Nanobody replacements at the surface of RelE

The starting design is a 124-residue nanobody that rests its three binding loops, CDR1 to CDR3, against a mostly helical face of RelE, the mRNA-degrading toxin of the bacterial RelBE toxin-antitoxin system.

Target sequence: MFEIRILPAAQKSLIKLSRADRRLVLAIDSAIRALAENPRPAGCKQLAGSKEPPLYRIRVGNYRIIYEVHDDVVLVSVIHVGHRKDIYRVLK

Starting binder sequence: DVQLVESGGGLVQPGGSLRLSCAYSGSIYTIKWMDWYRQAPGKERELVAGIMLLGISPADSTNYADSVKGRFTISRDSAKNTVYLQMNSLKPEDTAVYYCNAFAQRGDTTYDYWGQGTQVTVSS

Predicted starting complex, target first:
Amino acid sequence: MFEIRILPAAQKSLIKLSRADRRLVLAIDSAIRALAENPRPAGCKQLAGSKEPPLYRIRVGNYRIIYEVHDDVVLVSVIHVGHRKDIYRVLK
Amino acid sequence: DVQLVESGGGLVQPGGSLRLSCAYSGSIYTIKWMDWYRQAPGKERELVAGIMLLGISPADSTNYADSVKGRFTISRDSAKNTVYLQMNSLKPEDTAVYYCNAFAQRGDTTYDYWGQGTQVTVSS
Repeated sequence: MFEIRILPAAQKSLIKLSRADRRLVLAIDSAIRALAENPRPAGCKQLAGSKEPPLYRIRVGNYRIIYEVHDDVVLVSVIHVGHRKDIYRVLK
Repeated sequence: DVQLVESGGGLVQPGGSLRLSCAYSGSIYTIKWMDWYRQAPGKERELVAGIMLLGISPADSTNYADSVKGRFTISRDSAKNTVYLQMNSLKPEDTAVYYCNAFAQRGDTTYDYWGQGTQVTVSS
């Protein structure tokens, strides 16, 4: 199984979201935990140009979870959680 | 079901400190958030501090109302199934009944559990 780490920016986003929509945070948490068993689930997409390490995106409702996969050390790093409308601003 | 037992309230002078405790029991693995709320006479209940128990990094899992940030600290001792609210530099405006809340999920259903409250009075 992969180790899951939530980087500070993603953690802050989850805390902020939990003040507004705890059911969504529960769904996001479930999706993140599932990455431990399969870091490349159906519906994930690798972000263009991401190779070292590869970055992937999964969807939960209108939210997007951006994460790195480090196969050599069996680690998933969740780097961003945000609404789909905001994702291009963060990645730019 | 989740049971919550609050303790630690009382009368203190301005500038003083208190530590509130909330012991939780029952279906404790269903609890996803623990929060402290307060309600002063004639006011709406307001969130004071919260802690997320989802197993995501605990270092940044807390949040605070602006009025208490820097003075209050929420923490958890999972070995004792207890959440604390350390209240420092207390002001008369902090006078209220303080409530512990557990937000839990069982299957697809979510539940709120509330303690009975503990009175905190900050007075000369």

Numbering is sequential along each chain and follows no antibody scheme. In CDR1, Trp33 lies against target Ser18, Arg22, Val25 and Leu26, while Asp35 forms a salt bridge with target Arg22. CDR2 reaches target Ile6 and Asp29, and CDR3 meets target Arg22, Arg23 and Leu26.

All structures and binding effects here are computed, and none has been checked by experiment. Each trial makes replacements in the best binder so far, called the baseline.

1. What happens with Asp35Glu, Gly55Leu and Phe103Leu? The variant is far less likely to bind, by the model, so the baseline stands. Asp35 and Phe103 both engage target Arg22, and lengthening the acid while removing the ring may spoil that fit. No reliable pose emerges to test this explanation.

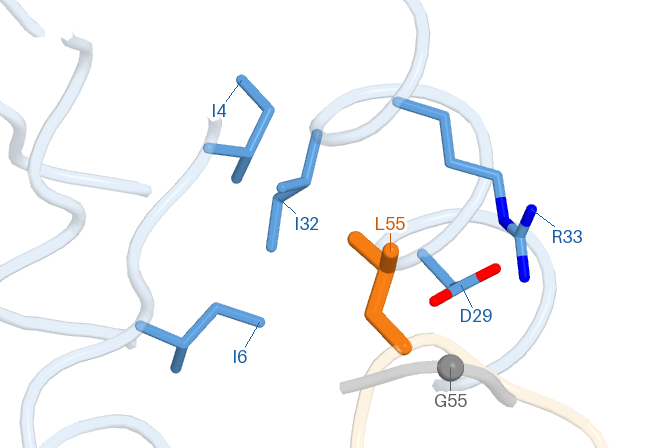
Gly55Leu near target Asp29, Ile32 and Arg33, with the old residue gray, the new one orange and the target blue. Only one of the repeated predictions is pictured each time, with dashes for its possible hydrogen bonds; a bond that most other predictions lack is treated as absent in the text.

2. How do Ile31Val, Trp33Phe and Gly55Arg fare? They give a predicted gain and become the baseline. Phe33 keeps tryptophan's contacts, Val31 has no steady partner, and Arg55 leans on target Arg33 despite their like charges. Asp35 adds a salt bridge to target Arg19, which framework Leu47 also meets, and Met52 reaches target Leu14. The smaller ring may allow closer seating, but its effect is not isolated.

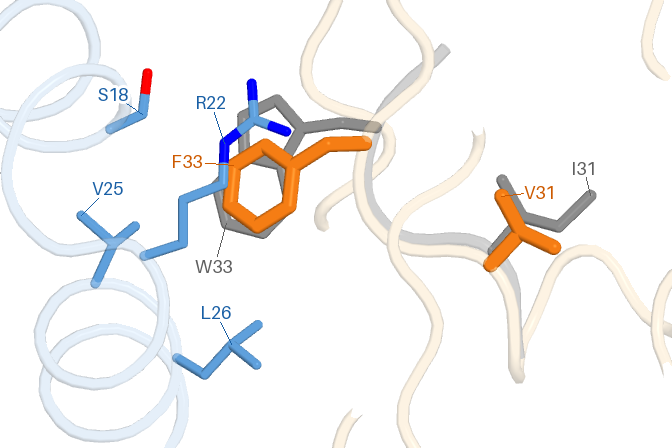
Trp33Phe and Ile31Val, with target Ser18, Arg22, Val25 and Leu26.

3. What follows from Phe33Trp, Phe103Tyr and Thr110Ser? A large predicted loss rules them out. The binder shifts, Trp33 lacks phenylalanine's contacts with target Ser18 and Val25, and the bridge to target Arg19 disappears. Tyr103 hydrogen-bonds to target Arg23 as Ser110 lets go of it. The bulkier aromatics may force the shift.

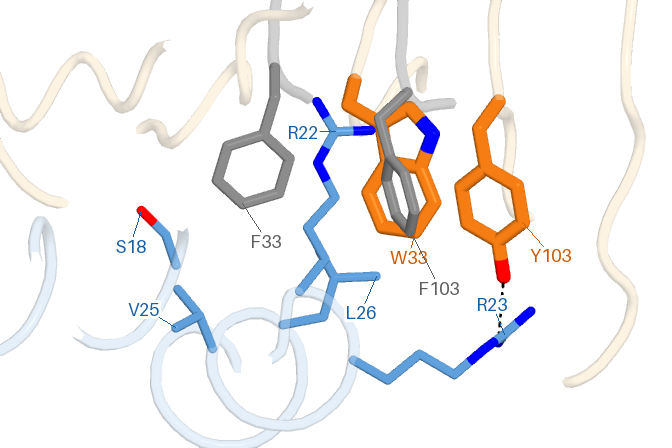
Phe33Trp and Phe103Tyr, with target Ser18, Arg22, Arg23, Val25 and Leu26.

4. How do Ile28Thr, Lys32Arg and Met52Leu compare with the baseline? The variant is superior by the score and replaces it. Arg32 still meets target Leu26, Leu52 still covers target Leu14, Ile15 and Ser18, and Thr28 makes no lasting contact. The benefit may arise nearby in CDR2, where Leu54 now reaches target Val25 and Arg55 gains a salt bridge and a backbone hydrogen bond with target Asp29.

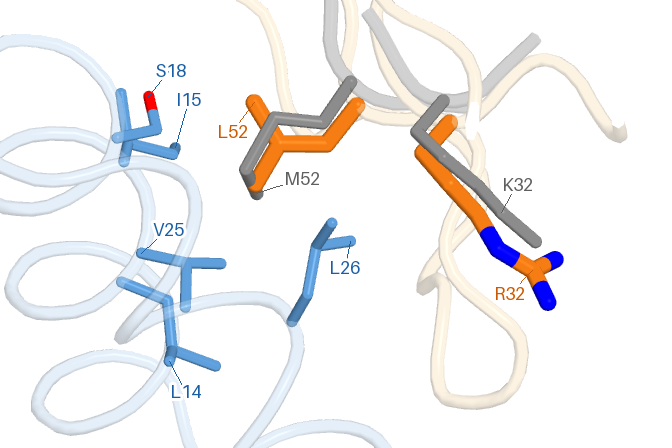
Met52Leu and Lys32Arg, with target Leu14, Ile15, Ser18 and Leu26.

5. What do Phe33Leu and Asn101Thr do? They make binding far less likely, by the model, and are dropped. The variant cannot be placed with confidence. Since Asn101 only grazes target Arg22, removal of the well-packed Phe33 ring is the likelier cause.

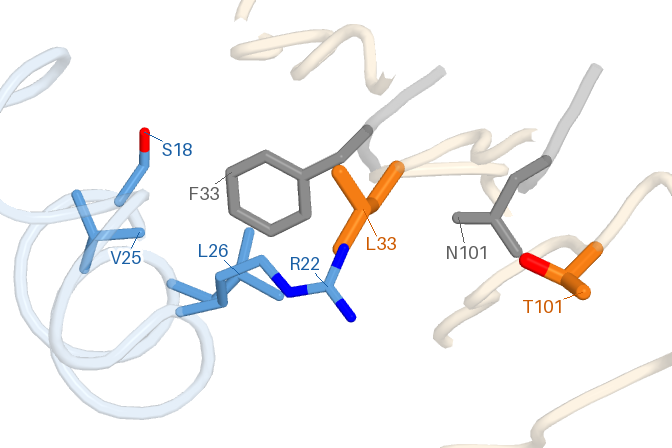
Phe33Leu and Asn101Thr, with target Ser18, Arg22, Val25 and Leu26.

6. What if Phe33Leu comes with Arg32Lys and Leu54Ile? The result is far inferior by the score, and the baseline holds. In a shifted pose, Leu33 retains only target Arg22, Ile54 loses target Val25, and Arg55 parts from target Asp29 and Arg33. Lys32 keeps target Leu26. Leucine seems unable to cover the patch that a flat ring spans.

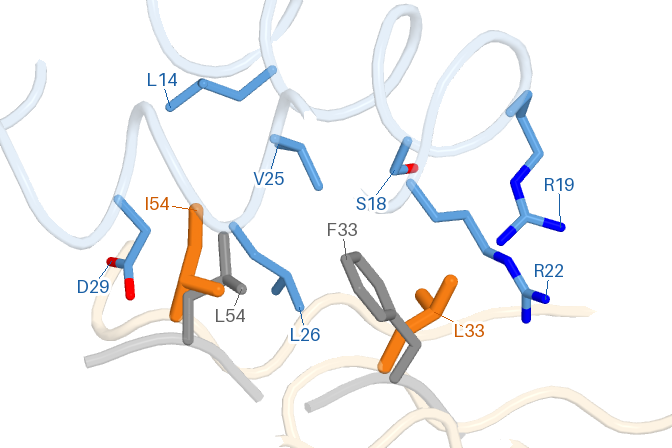
Phe33Leu and Leu54Ile, with target Ser18, Arg22, Val25, Leu26 and Asp29.

7. What comes of Ser57Ala in CDR2 and Tyr111Arg in CDR3? The design is more likely to bind, by the model, and both are carried forward. Neither position touches RelE steadily before or after. Leu52 loses target Ser18, Leu54 loses target Val25, and Arg55 loses its backbone hydrogen bond, so the contacts do not explain the gain.

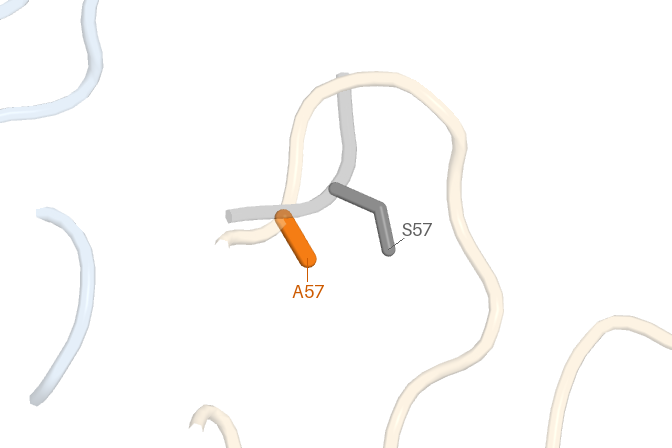
Ser57Ala, with no target residue near enough to draw.

8. How does Phe33Thr perform alongside Asn101Thr? The predicted loss is large, and neither is kept. Small, polar Thr33 merely brushes target Arg22, and Thr101 has no steady contact. A new salt bridge from binder Asp112 to target Arg22 apparently cannot make up for the ring's packing.

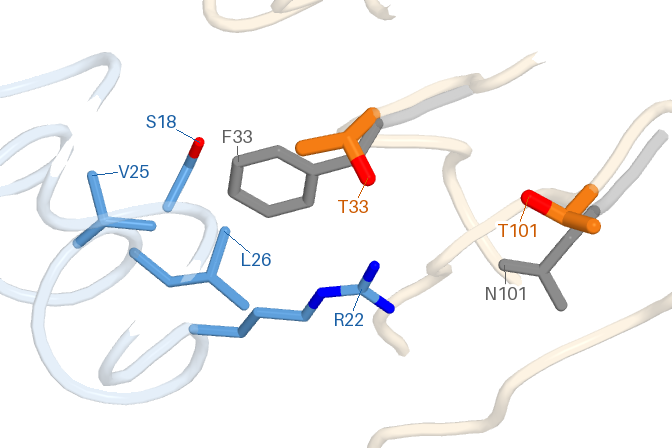
Phe33Thr and Asn101Thr, with target Ser18, Arg22, Val25 and Leu26.

9. What is the effect of Asp35Glu with Phe103Asp? The pair is far inferior by the score and is discarded. In the baseline, Asp35 bridges target Arg19 and Arg22, and Phe103 lies against the latter. The variant has no dependable pose, which suggests that these arginines need suitable shape and reach as well as opposite charge.

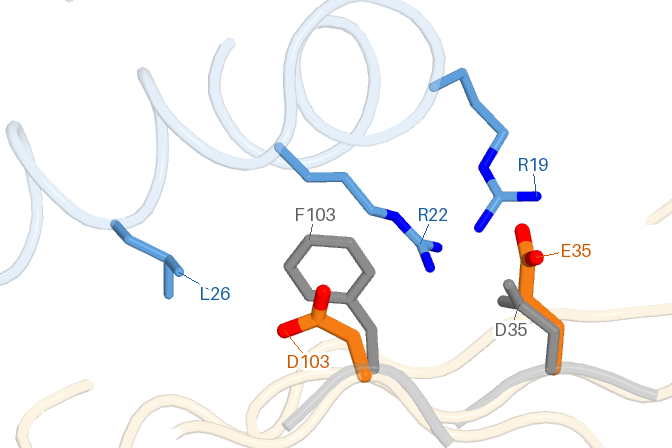
Asp35Glu and Phe103Asp laid onto the earlier pose, with target Arg19, Arg22 and Leu26.

10. Where do Val31Ile, Leu52Met and Thr109Glu lead? They bring a predicted loss, leaving the baseline unchanged. Met52 keeps target Leu14 and Ile15 and adds target Ser18, while the other replaced positions still lack steady partners. Framework Asp60 loses its hydrogen bond to target Gln11, but framework Asn63 gains one to target Arg19. These trades offer no clear cause.

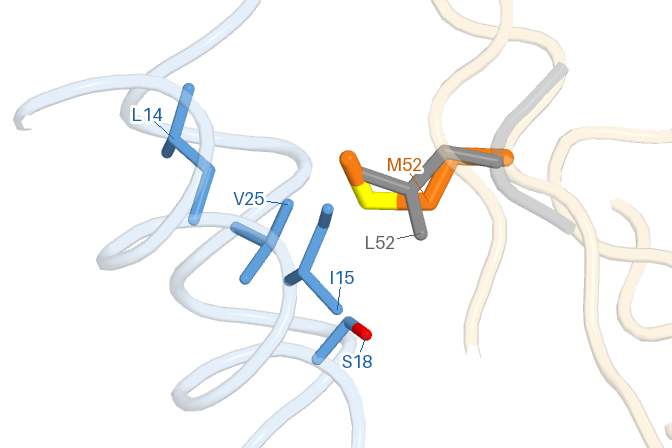
Leu52Met, with target Leu14, Ile15, Ser18 and Val25.

11. What about Phe33Leu paired with Asn101Leu? By the model, binding is far less likely, so the baseline stays. Leu33 only skims the helix, and Leu101 grazes target Arg22 as asparagine does. Thr110 also releases target Arg23. Extra hydrophobic bulk at binder position 101 appears to be no substitute for the ring.

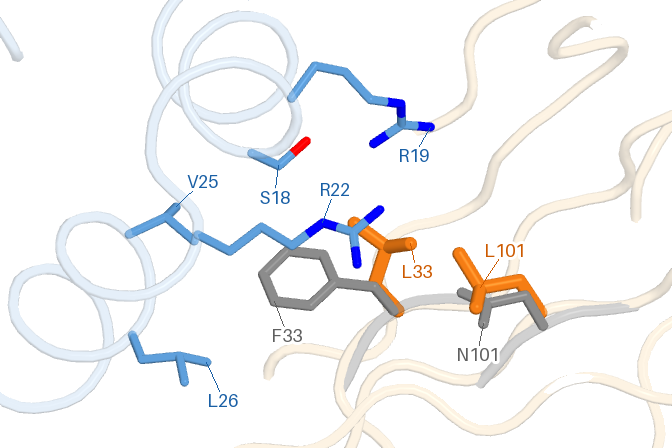
Phe33Leu and Asn101Leu, with target Ser18, Arg19, Arg22, Val25 and Leu26.

12. How do Leu52Asp, Leu54Met and Gln105Glu turn out? They cause a large predicted loss and are set aside. Asp52 trades packing against target Leu14 and Ile15 for a hydrogen bond to target Ser18. Met54 broadens its contacts and Glu105 keeps target Leu26, but Phe33 loses target Val25. Placing a charge beside a hydrophobic patch is a plausible cost.

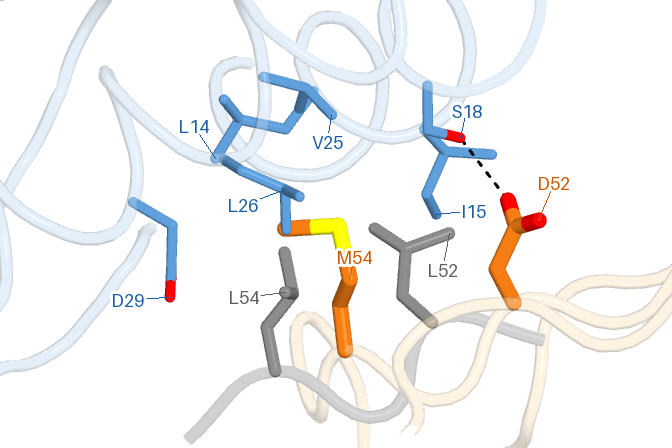
Leu54Met and Leu52Asp, with target Leu14, Ile15, Ser18, Val25, Leu26 and Asp29.

13. What results from Leu52Tyr, Ile56Phe and Thr110Glu? The variant is far inferior by the score and is not adopted. Baseline Ile56 nestles among target Ile6, Asp29, Ile32 and Arg33, while Thr110 hydrogen-bonds to target Arg23. The new rings may crowd the CDR2 interface, though without a trustworthy pose this remains conjecture.

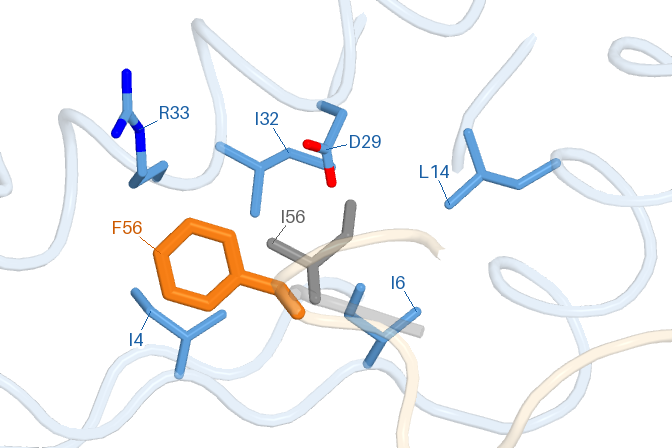
Ile56Phe, with target Ile6, Asp29, Ile32 and Arg33.

14. How does the binder respond to Ile56Leu and Asp108Tyr? It is less likely to bind, by the model, and the baseline remains. Leu56 retains only target Asp29, suggesting that isoleucine's branching suits this site. Tyr108 loses the backbone hydrogen bond to target Arg23, and contacts with target Gln11 also fall away, so either replacement could be responsible.

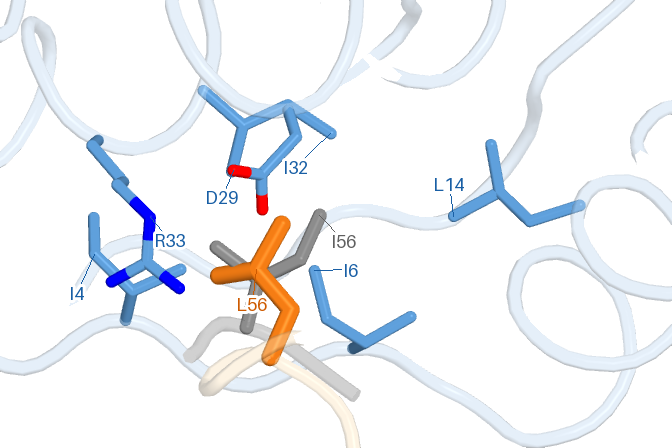
Ile56Leu, with target Ile6, Asp29, Ile32 and Arg33.

15. What happens when Phe33Leu joins Asp108Lys and Thr110Asp? A large predicted loss follows, and none is retained. Leu33 holds only target Arg22, and both replaced CDR3 residues lose their hydrogen bonds to target Arg23, which Lys108 may repel. Phe103 spreads onto target Arg23 and Leu26, apparently without compensating.

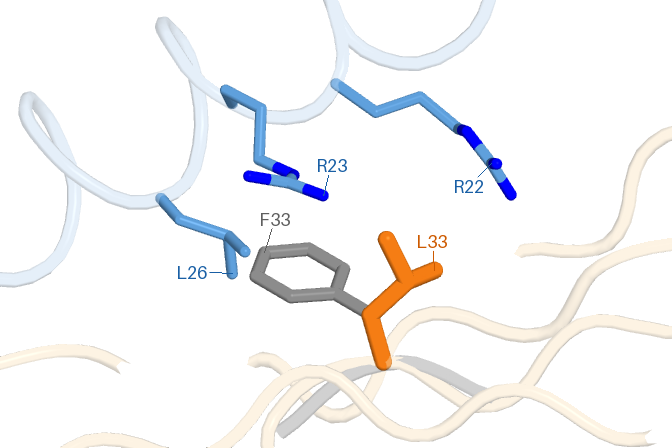
Phe33Leu, with the old binder laid onto the new pose beside target Arg22, Arg23 and Leu26.

16. What do Phe33Pro, Pro58Ala and Phe103Gly yield? The design is far inferior by the score, so the baseline is kept. The replacements remove the rings against target Arg22 and the proline against target Gln11. No convincing pose is found, perhaps because packing is lost and the loop backbones change in flexibility.

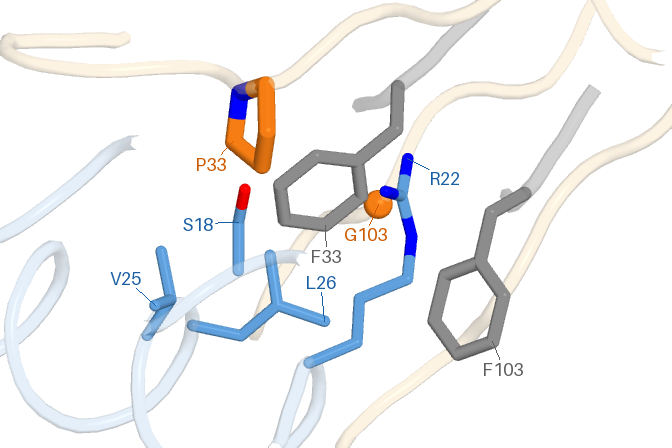
Phe33Pro and Phe103Gly, with target Ser18, Arg22, Val25 and Leu26.

The best design comes from trial 7 and is far more likely to bind than the starting design, by the model. It carries Ile28Thr, Ile31Val, Lys32Arg, Trp33Phe, Met52Leu, Gly55Arg, Ser57Ala and Tyr111Arg, and its interface is predicted with confidence.

Final binder sequence: DVQLVESGGGLVQPGGSLRLSCAYSGSTYTVRFMDWYRQAPGKERELVAGILLLRIAPADSTNYADSVKGRFTISRDSAKNTVYLQMNSLKPEDTAVYYCNAFAQRGDTTRDYWGQGTQVTVSS

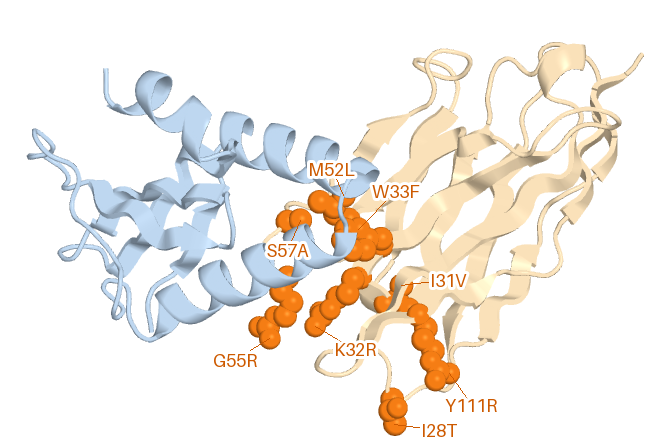
The final complex, with the target pale blue, the binder pale orange and side chains that differ from the start as orange spheres.

Because the replacements come in groups, the preferences at single positions are inferences. The predictions favor phenylalanine at binder position 33, spanning target Ser18, Arg22, Val25 and Leu26. They also favor a short acid, Asp35, pairing with target Arg19 and Arg22, and the Phe103 ring against the latter.

In CDR2, they favor aliphatic side chains: Leu52 on target Leu14 and Ile15, Leu54 beside target Asp29, and Ile56 against target Ile6 and Ile32. Hydrogen bonds complete the interface, from binder Asp108 and Thr110 to target Arg23 and from framework Asp60 and Ser61 to target Gln11.

The predictions disfavor designs that remove either phenylalanine ring, lengthen Asp35, put a charge or bulky rings against the hydrophobic patches under CDR2, or give up the hydrogen bonds to target Arg23.